# Reworking an antibody Fv against a DUF4160 protein

The target, a bacterial DUF4160 domain-containing protein: MPVLARFYGMVVKMYLQGKEHGMAHIHVIYGECAGVIDVKTGQMLEGDLPAKALTMVREWTAANRDALLEMWETQSFRQLLPLE

The starting Fv, with VH and VL each numbered sequentially: VH: QITLKESGPTLVKPTQTLTLTCTVSGFSLTKYDVHWIRQPPGKALEWLGVIKKNGDTGYNAAFMSRLTITKDNSKNQVVLTMNNMDPVDTATYYCARSLLFAQILIYWGQGTLVTVSS VL: DIQMTQSPSSLSASVGDRVTITCKASQDIYSDLAWYQQKPGKAPKLLIYDAGSRFTGVPDRFSGSGYGTDFTFTISSLQPEDIATYFCQQYEGDAVTFGQGTKLEIK

In silico complex, binder last:
Amino acid sequence: MPVLARFYGMVVKMYLQGKEHGMAHIHVIYGECAGVIDVKTGQMLEGDLPAKALTMVREWTAANRDALLEMWETQSFRQLLPLE
Amino acid sequence: QITLKESGPTLVKPTQTLTLTCTVSGFSLTKYDVHWIRQPPGKALEWLGVIKKNGDTGYNAAFMSRLTITKDNSKNQVVLTMNNMDPVDTATYYCARSLLFAQILIYWGQGTLVTVSS
Amino acid sequence: DIQMTQSPSSLSASVGDRVTITCKASQDIYSDLAWYQQKPGKAPKLLIYDAGSRFTGVPDRFSGSGYGTDFTFTISSLQPEDIATYFCQQYEGDAVTFGQGTKLEIK
């Protein structure tokens, strides 16, 4: 699972996926917690990320939405800038 | 506080079946996967298998013919059953909880040494 | 299954030395690699996950790097309490596999 960014103790990854069954999503690991985030909405679909992590992930996802959607569709991955 | 604790016999005779129980606390077996790992004295860690939150299992191919992992979600227990024990199976046996969505083993039990001898 | 080849099997170093341990995967595992520390008589303890991320509470002298098949674990300045066996682990495949371990001693 390619890593896209690392910031504030978080690791953001994108899953290699089949297009017919998947919404564009990212995986986030934060300490002992993890979550699956919908790229289009920034909502956690499943996981146990704490509220502070979710706030930062939503902000980062919004800032990078177009790039994330492009990488999801093309399955051609690159690193993105961390949240500032 | 998340804890896992292995319990069961410490001595097993060759050909006998080993049954170990992992009792968990601080998390639900319906939400997290639990793994079994063993370590022969002075040797490397060997992954035995996993029971997933949904009840599906995965086994190391080298052990899958004699290995069964089950759980009881309401009793917070994961059970390892290994048939036809041999002296080479002497090891410390651990259960561990992985992270959500990745098989990263972040919470480990203290381990239990199982000796297989006549 | 994905095989992990860890080297060296043992090494001896002085307090303050830089220590490097490597793992090689038999196939592409991207960054799905963890490093564990195991002290005698204890369960392994997670240090590094996703090749380069330190787990909570891990001192910053511990680091990891790598992508694909070749991975490196580094202790930048060895401390007496770092005497342990270190293991890499891949989690890309359905079956988890560990490296053979590296026994680290202070000389």
């Amino acid at each position: 699972m390619p890593v896209l960014a690392r910031f504030y103790g978080m690791v953001v990854k994108m899953y290699l996926q089949g297009k017919e069954h998947g919404m564009a999503h990212i995986h986030v690991i934060y300490g002992e917690c993890a979550g699956v985030i919908d790229v289009k909405t920034g909502q956690m679909l499943e996981g146990d990320l704490p509220a502070k992590a979710l706030t930062m992930v939503r902000e980062w996802t919004a800032a990078n939405r177009d790039a994330l959607l492009e990488m999801w569709e093309t399955q051609s991955f690159r690193q993105l800038l961390p949240l500032e | 506080q998340i804890t896992l604790k292995e319990s069961g016999p410490t001595l097993v005779k060759p050909t006998q079946t080993l049954t170990l129980t992992c009792t968990v606390s601080g998390f639900s077996l319906t939400k997290y996967d639990v793994h079994w790992i063993r370590q022969p004295p002075g040797k490397a860690l060997e992954w035995l298998g996993v029971i997933k939150k949904n009840g599906d299992t995965g086994y190391n191919a080298a052990f899958m013919s004699r290995l069964t992992i089950t759980k009881d979600n309401s009793k917070n227990q994961v059970v390892l059953t290994m048939n036809n024990m041999d002296p080479v199976d002497t090891a410390t046996y651990y259960c561990a909880r992985s992270l959500l969505f990745a098989q990263i083993l972040i919470y480990w039990g203290q381990g239990t040494l199982v000796t297989v001898s006549s | 299954d994905i095989q992990m080849t860890q080297s060296p099997s043992s090494l001896s170093a002085s307090v303050g030395d830089r220590v490097t341990i490597t793992c090689k995967a038999s196939q592409d595992i991207y960054s799905d690699l963890a490093w564990y520390q195991q002290k005698p008589g204890k369960a392994p303890k997670l240090l590094i996950y996703d090749a380069g991320s330190r787990f909570t509470g891990v001192p910053d002298r511990f680091s990891g790097s790598g992508y694909g098949t070749d991975f490196t674990f580094t202790i930048s300045s060895l401390q007496p309490e770092d005497i342990a066996t270190y293991f890499c682990q891949q989690y890309e495949g359905d079956a988890v596999t560990f490296g053979q371990g590296t026994k680290l001693e202070i000389k």

All structures and binding outcomes here were predicted, not measured.

## Mutant 1

Compared with the starting design, the Fv carrying VH Phe101Tyr and VL Phe55Gln showed a loss of predicted affinity. VH Phe101 had rested against the target's His27, Ala34, Gly35, Val36, Glu46 and Gly47; tyrosine kept only His27 and Val36, plus a hydrogen bond to Glu46. VL Gln55 merely grazed target Gly31 and Glu32, which phenylalanine had covered, and VH Leu99 also lost packing. Neither change was kept.

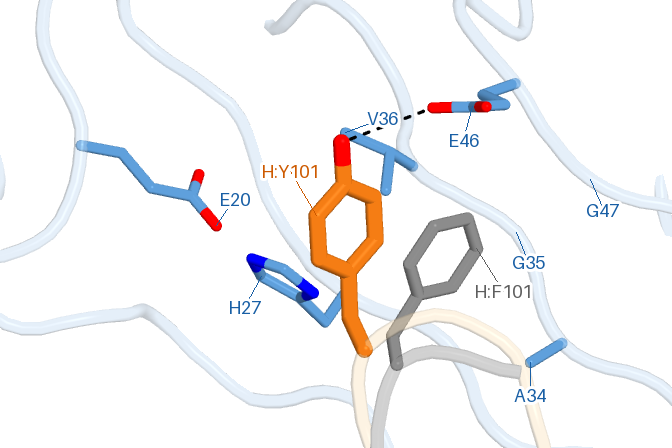
VH Phe101Tyr near target His27, Val36 and Glu46, with the old side chain gray, the new one orange and target residues blue. Only one of the repeated predictions is pictured each time, with dashes for its possible hydrogen bonds; the discussion ignores those that don't recur across predictions.

## Mutant 2

VH Phe101Gln was computed to be strongly negative for binding. The complex could no longer be modelled reliably, suggesting that a flexible, polar amide was a poor match for the target surface around Gly35 and Val36, where the ring had sat.

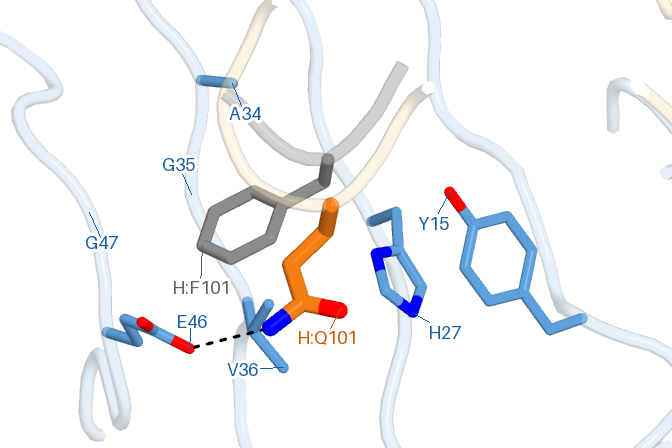
VH Phe101Gln with target His27, Gly35, Val36 and Glu46.

## Mutant 3

With VH Lys53Arg and VH Leu99Val, predicted affinity rose, and this became the working design. Arginine preserved lysine's salt bridge to target Glu46. The shorter valine held on to target Glu32 but gave up Ile29, Cys33 and Ala34, while VL Tyr49 settled against target Gly31. These contacts did not clearly explain the gain, and neither change was tested alone.

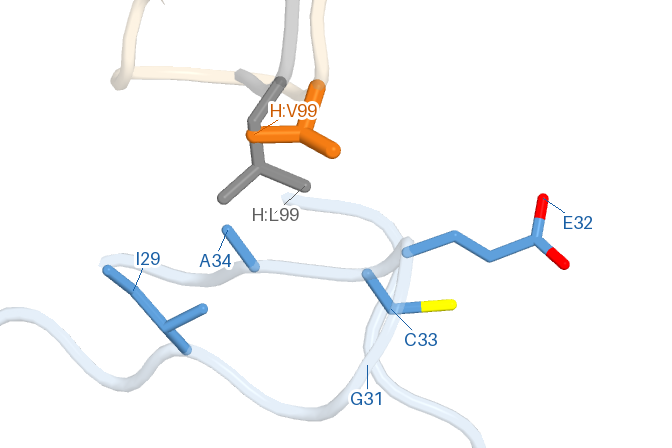
VH Leu99Val with target Ile29, Glu32, Cys33 and Ala34.

## Mutant 4

Following VH Ile106Asp and VL Glu92Phe, modelled binding was sharply reduced, with no dependable structure. The aspartate probably put like charges together where isoleucine had leaned on target Glu32, and a phenylalanine side chain could not reproduce glutamate's hydrogen bond to the backbone of target Met1. Either could have been responsible.

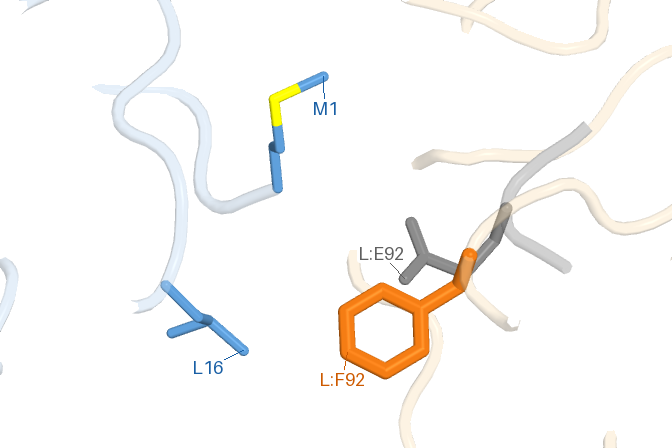
VL Glu92Phe with target Met1 and Leu16.

## Mutant 5

Against the working design, the Fv carrying VL Asp32Trp showed a large loss of predicted affinity, and its placement became uncertain. Aspartate had hydrogen-bonded to the backbone of target Met1 and formed a salt bridge with target Lys13. A bulky, neutral indole presumably could not fill both roles.

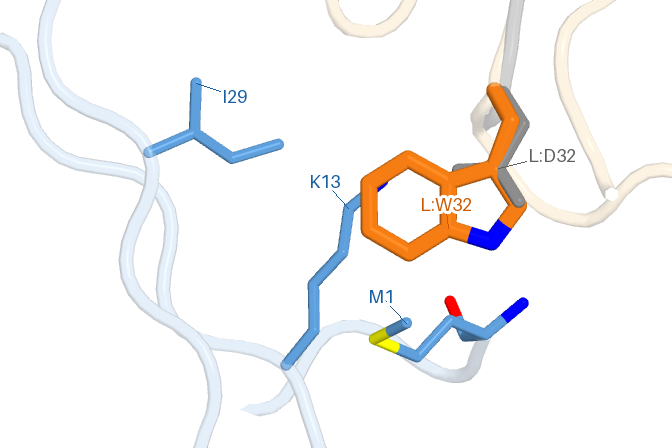
VL Asp32Trp laid onto the earlier design's pose, with target Met1, Lys13 and Ile29.

## Mutant 6

The computed outcome of VH Arg53Tyr with VL Ser31Thr was strongly negative for binding, and no convincing complex emerged. Tyrosine removed the charge that had paired with target Glu46. Threonine added a methyl group where serine had just brushed target Val3, Arg6 and Lys13, so crowding may have contributed.

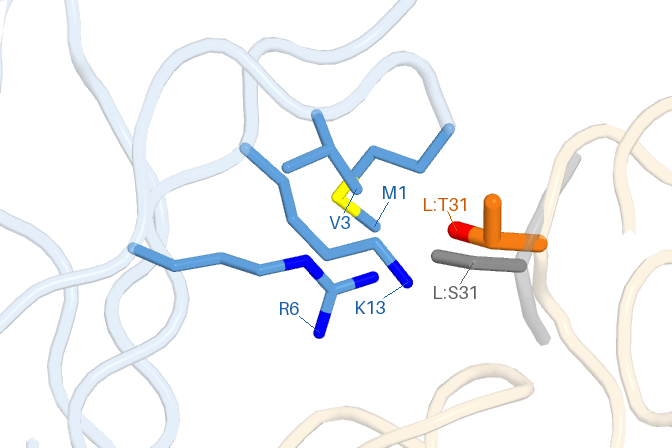
VL Ser31Thr with target Val3, Arg6 and Lys13.

## Mutant 7

The VL Tyr30Ala mutant's predicted affinity sank far below that of the working design. The ring had lain against target Met1 and Pro2, and a methyl group was probably too small to hold that end of the chain, although the new model was too uncertain to show it.

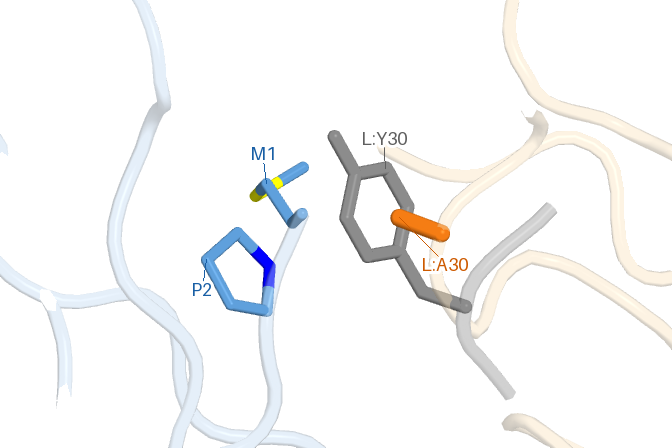
VL Tyr30Ala with target Met1 and Pro2.

## Mutant 8

Following VL Tyr30Ser, predicted binding was reduced. Serine exchanged the ring's packing for a hydrogen bond to the backbone of target Met1, perhaps explaining why it fared better than alanine. Other contacts shifted too: VL Tyr49 left target Gly31 for Val11, and VL Asp50 lost a salt bridge to target Arg6 while gaining packing against Lys13.

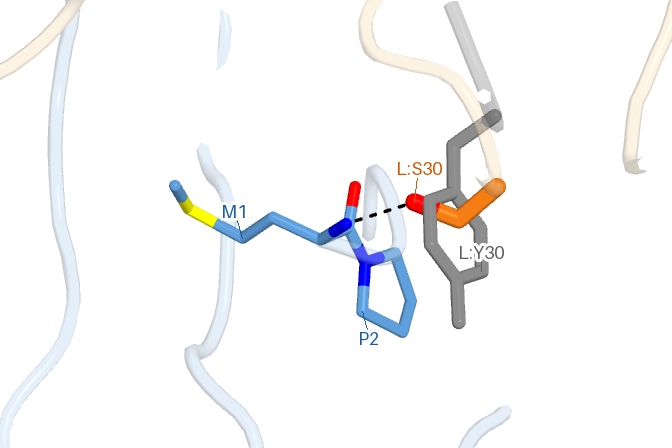
VL Tyr30Ser with target Met1 and Pro2.

## Mutant 9

Relative to the working design, the Fv carrying VL Asp32Tyr showed a large loss of predicted affinity. As with tryptophan at this CDR-L1 position, no trustworthy complex was obtained. Both rings removed the carboxylate that had engaged target Lys13 and the Met1 backbone, suggesting that the site suited a small acid, though lost charge and added bulk could not be separated.

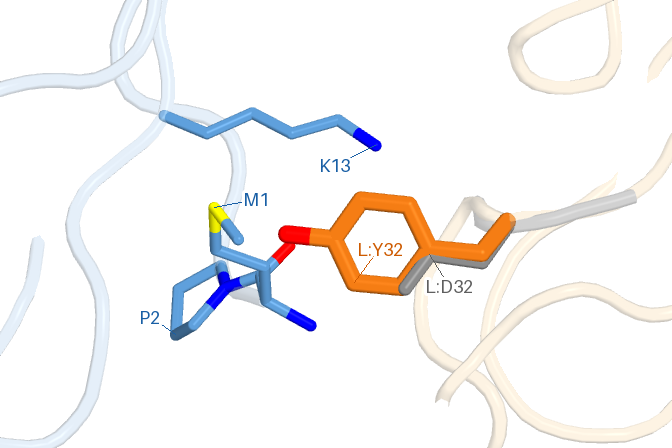
VL Asp32Tyr laid onto the earlier design's pose, with target Met1, Pro2 and Lys13.

## Mutant 10

Computed against the working design, VH Arg53Phe in CDR-H2 was negative for binding. The salt bridge to target Glu46 disappeared, and the ring found no lasting contact in its place. This pointed to positive charge, more than bulk, as what the position contributed.

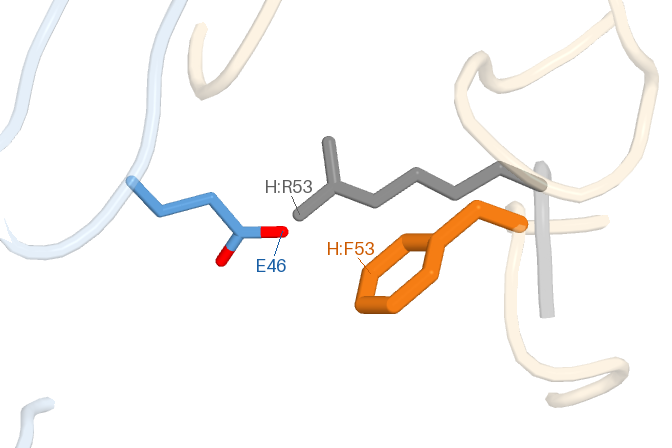
VH Arg53Phe with target Glu46.

## Mutant 11

With VH Phe101Leu and VL Ser31Gly, predicted affinity stayed about level with the working design, and neither change was kept. Of the ring's broad footprint, leucine retained only target Gly35, and glycine gave up serine's glancing contacts. VH Leu100 also came away from target Asp48, and VL Asp50 lost its salt bridge to target Arg6. The contacts did not explain why so little was lost, but the contrast with glutamine suggested that hydrophobic character mattered at VH 101.

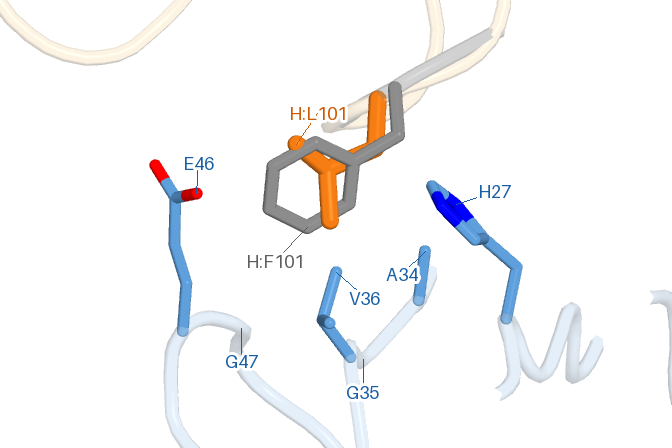
VH Phe101Leu with target His27, Gly35, Val36 and Glu46.

## Mutant 12

Following VL Asp50Gln in CDR-L2, predicted binding was enhanced, and the change entered the working design. Aspartate had formed salt bridges with target Arg6 and Lys13. Glutamine gave those up but kept the backbone hydrogen bond to Arg6 and the contact with target Val11, while hydrogen-bonding to Lys13 and lying against both Lys13 and Ile29. The longer, neutral side chain seemed a better fit for this partly hydrophobic face of the target's strands, even with basic residues close by.

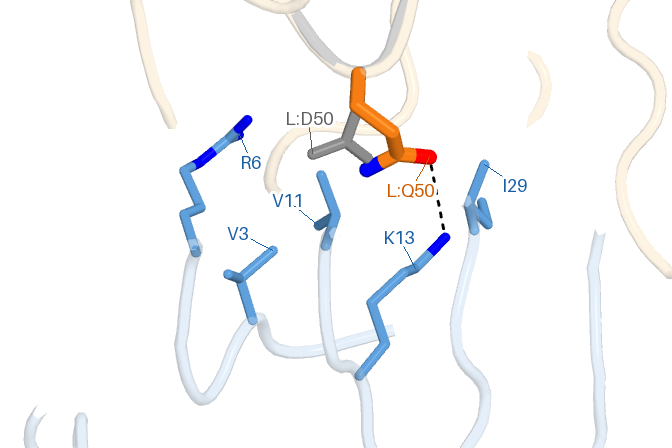
VL Asp50Gln with target Arg6, Val11, Lys13 and Ile29.

## Mutant 13

In comparison with the working design, the Fv carrying VH Ala102Asp gained predicted affinity and was carried forward. This CDR-H3 alanine had only skimmed target Ile29, whereas aspartate formed a salt bridge with target Lys13. The gain probably came from giving a nearly idle position a charged partner, one that had just lost its pairing with VL Asp50.

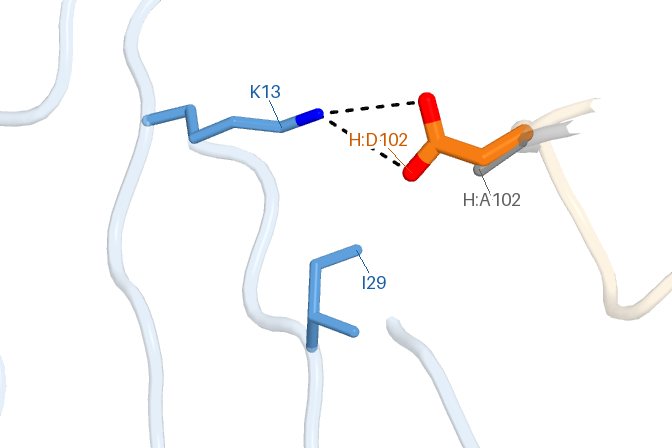
VH Ala102Asp with target Lys13 and Ile29.

## Mutant 14

The computed outcome of VH Tyr32Lys in CDR-H1 was essentially flat for binding. Tyrosine's hydrogen bond to target Asp48 became a salt bridge, and VH Arg97 picked up another with target Glu32. Charged groups pay a price for shedding water, which may have cancelled the benefit of the new pairs. The working design kept its tyrosine.

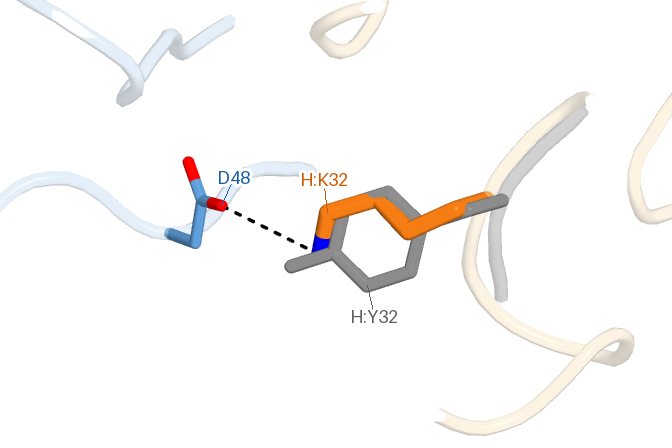
VH Tyr32Lys with target Asp48.

## Mutant 15

With VL Ser31Ala and VL Ala95Pro, predicted affinity rose above that of the working design, and both changes were kept. Serine, which by then hydrogen-bonded to target Arg6, gave way to an alanine that only lightly touched target Val3 and Arg6. Neither alanine nor proline at VL 95 made a persistent contact with the target, so the interface offered no clear explanation. Proline may have stiffened CDR-L3, but the two changes were never separated.

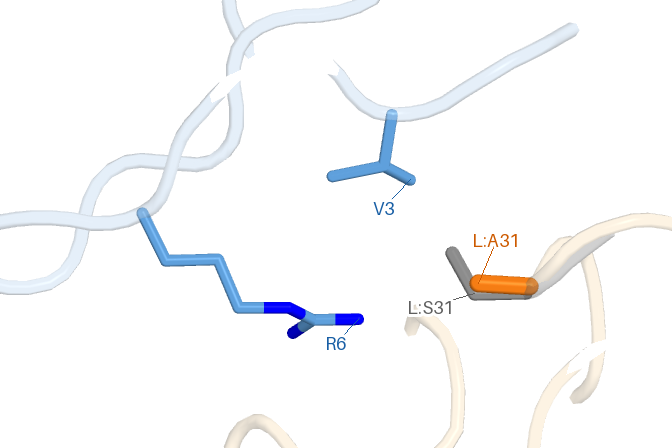
VL Ser31Ala with target Val3 and Arg6.

## Mutant 16

Following the framework change VL Tyr49Trp, modelled binding was greatly reduced. Tyrosine had rested on target Ile29 and Gly31 and hydrogen-bonded to the Gly31 backbone; tryptophan kept only the packing against Gly31. VH Val99 also lost target Glu32 and VL Gln50 lost target Ile29, although VL Tyr30 gained a contact with target Leu16. The larger ring, lacking the hydroxyl, appeared to unsettle the surrounding interface.

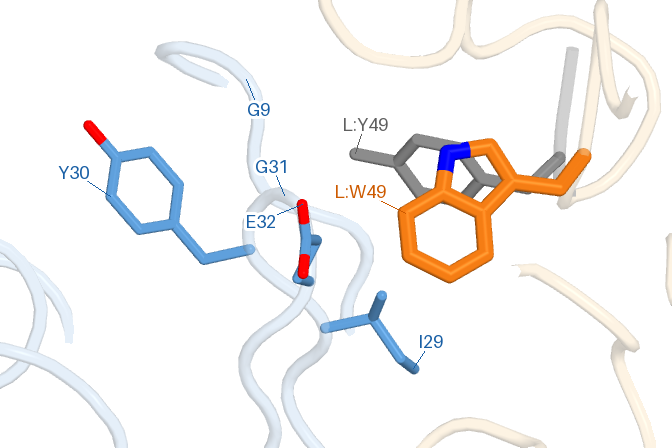
VL Tyr49Trp with target Ile29, Gly31 and Glu32.

## Mutant 17

Compared with the working design, the Fv carrying VH Phe101Tyr alone showed essentially no change in predicted affinity and was not adopted. Tyrosine preserved all of phenylalanine's packing and added hydrogen bonds to target Glu46 and the Gly47 backbone, which perhaps only repaid the cost of burying a hydroxyl. This cast suspicion on VL Phe55Gln in the first mutant, although the rest of the Fv had changed since then.

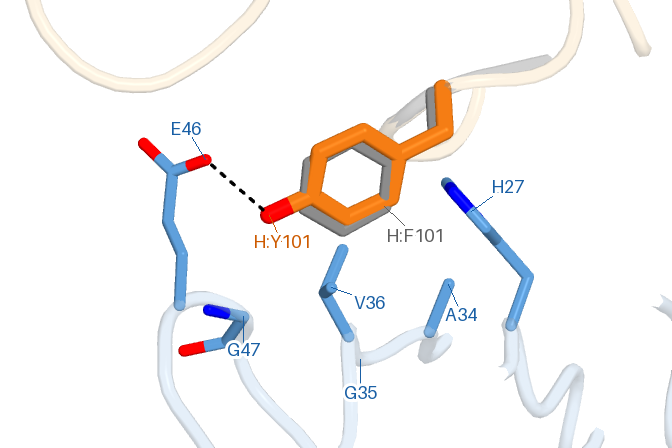
VH Phe101Tyr with target His27, Val36, Glu46 and Gly47.

## The final design and what the target wants

The best design was mutant 15, predicted to bind far better than the starting Fv. It carried VH Lys53Arg, Leu99Val and Ala102Asp together with VL Ser31Ala, Asp50Gln and Ala95Pro.

Its sequence: VH: QITLKESGPTLVKPTQTLTLTCTVSGFSLTKYDVHWIRQPPGKALEWLGVIKRNGDTGYNAAFMSRLTITKDNSKNQVVLTMNNMDPVDTATYYCARSVLFDQILIYWGQGTLVTVSS VL: DIQMTQSPSSLSASVGDRVTITCKASQDIYADLAWYQQKPGKAPKLLIYQAGSRFTGVPDRFSGSGYGTDFTFTISSLQPEDIATYFCQQYEGDPVTFGQGTKLEIK

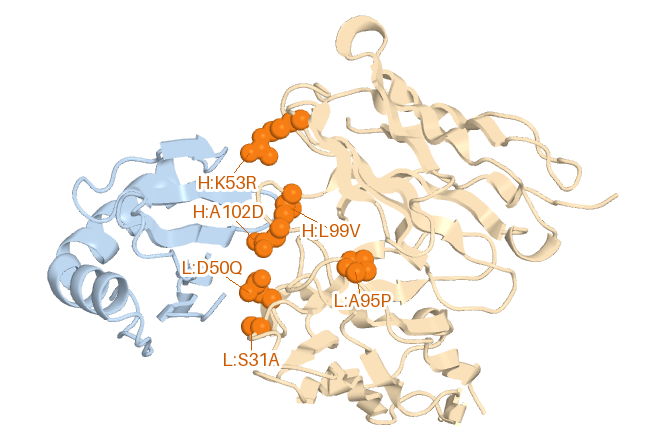
The final complex, with the target pale blue, the Fv pale orange and the side chains that differ from the start as orange spheres.

The predictions favored a hydrophobic or aromatic side chain at VH 101, over the target's strands around Gly35. Phenylalanine and tyrosine served about equally, and leucine was tolerated in a paired change. They also favored tyrosine at VL 30, against target Met1 and Pro2, and at VL 49, against target Ile29 and Gly31.

Around that packing, the models preferred matched charges: a basic residue at VH 53 for target Glu46, and aspartates at VL 32 and VH 102 for target Lys13. At VL 50, a glutamine that both packed and hydrogen-bonded did better than an acid, and extra salt bridges or hydrogen bonds elsewhere did not guarantee a gain. VH Val99, VL Ala31 and VL Pro95 were supported only as members of pairs.

The predictions argued against aromatic rings at VL 32 or VH 53, small residues at VL 30, glutamine at VH 101 and tryptophan at VL 49. Less certainly, since the evidence came from paired changes, they favored keeping VH Ile106 and VL Phe55 nonpolar beside target Glu32, and leaving VL Glu92 to meet the backbone of target Met1.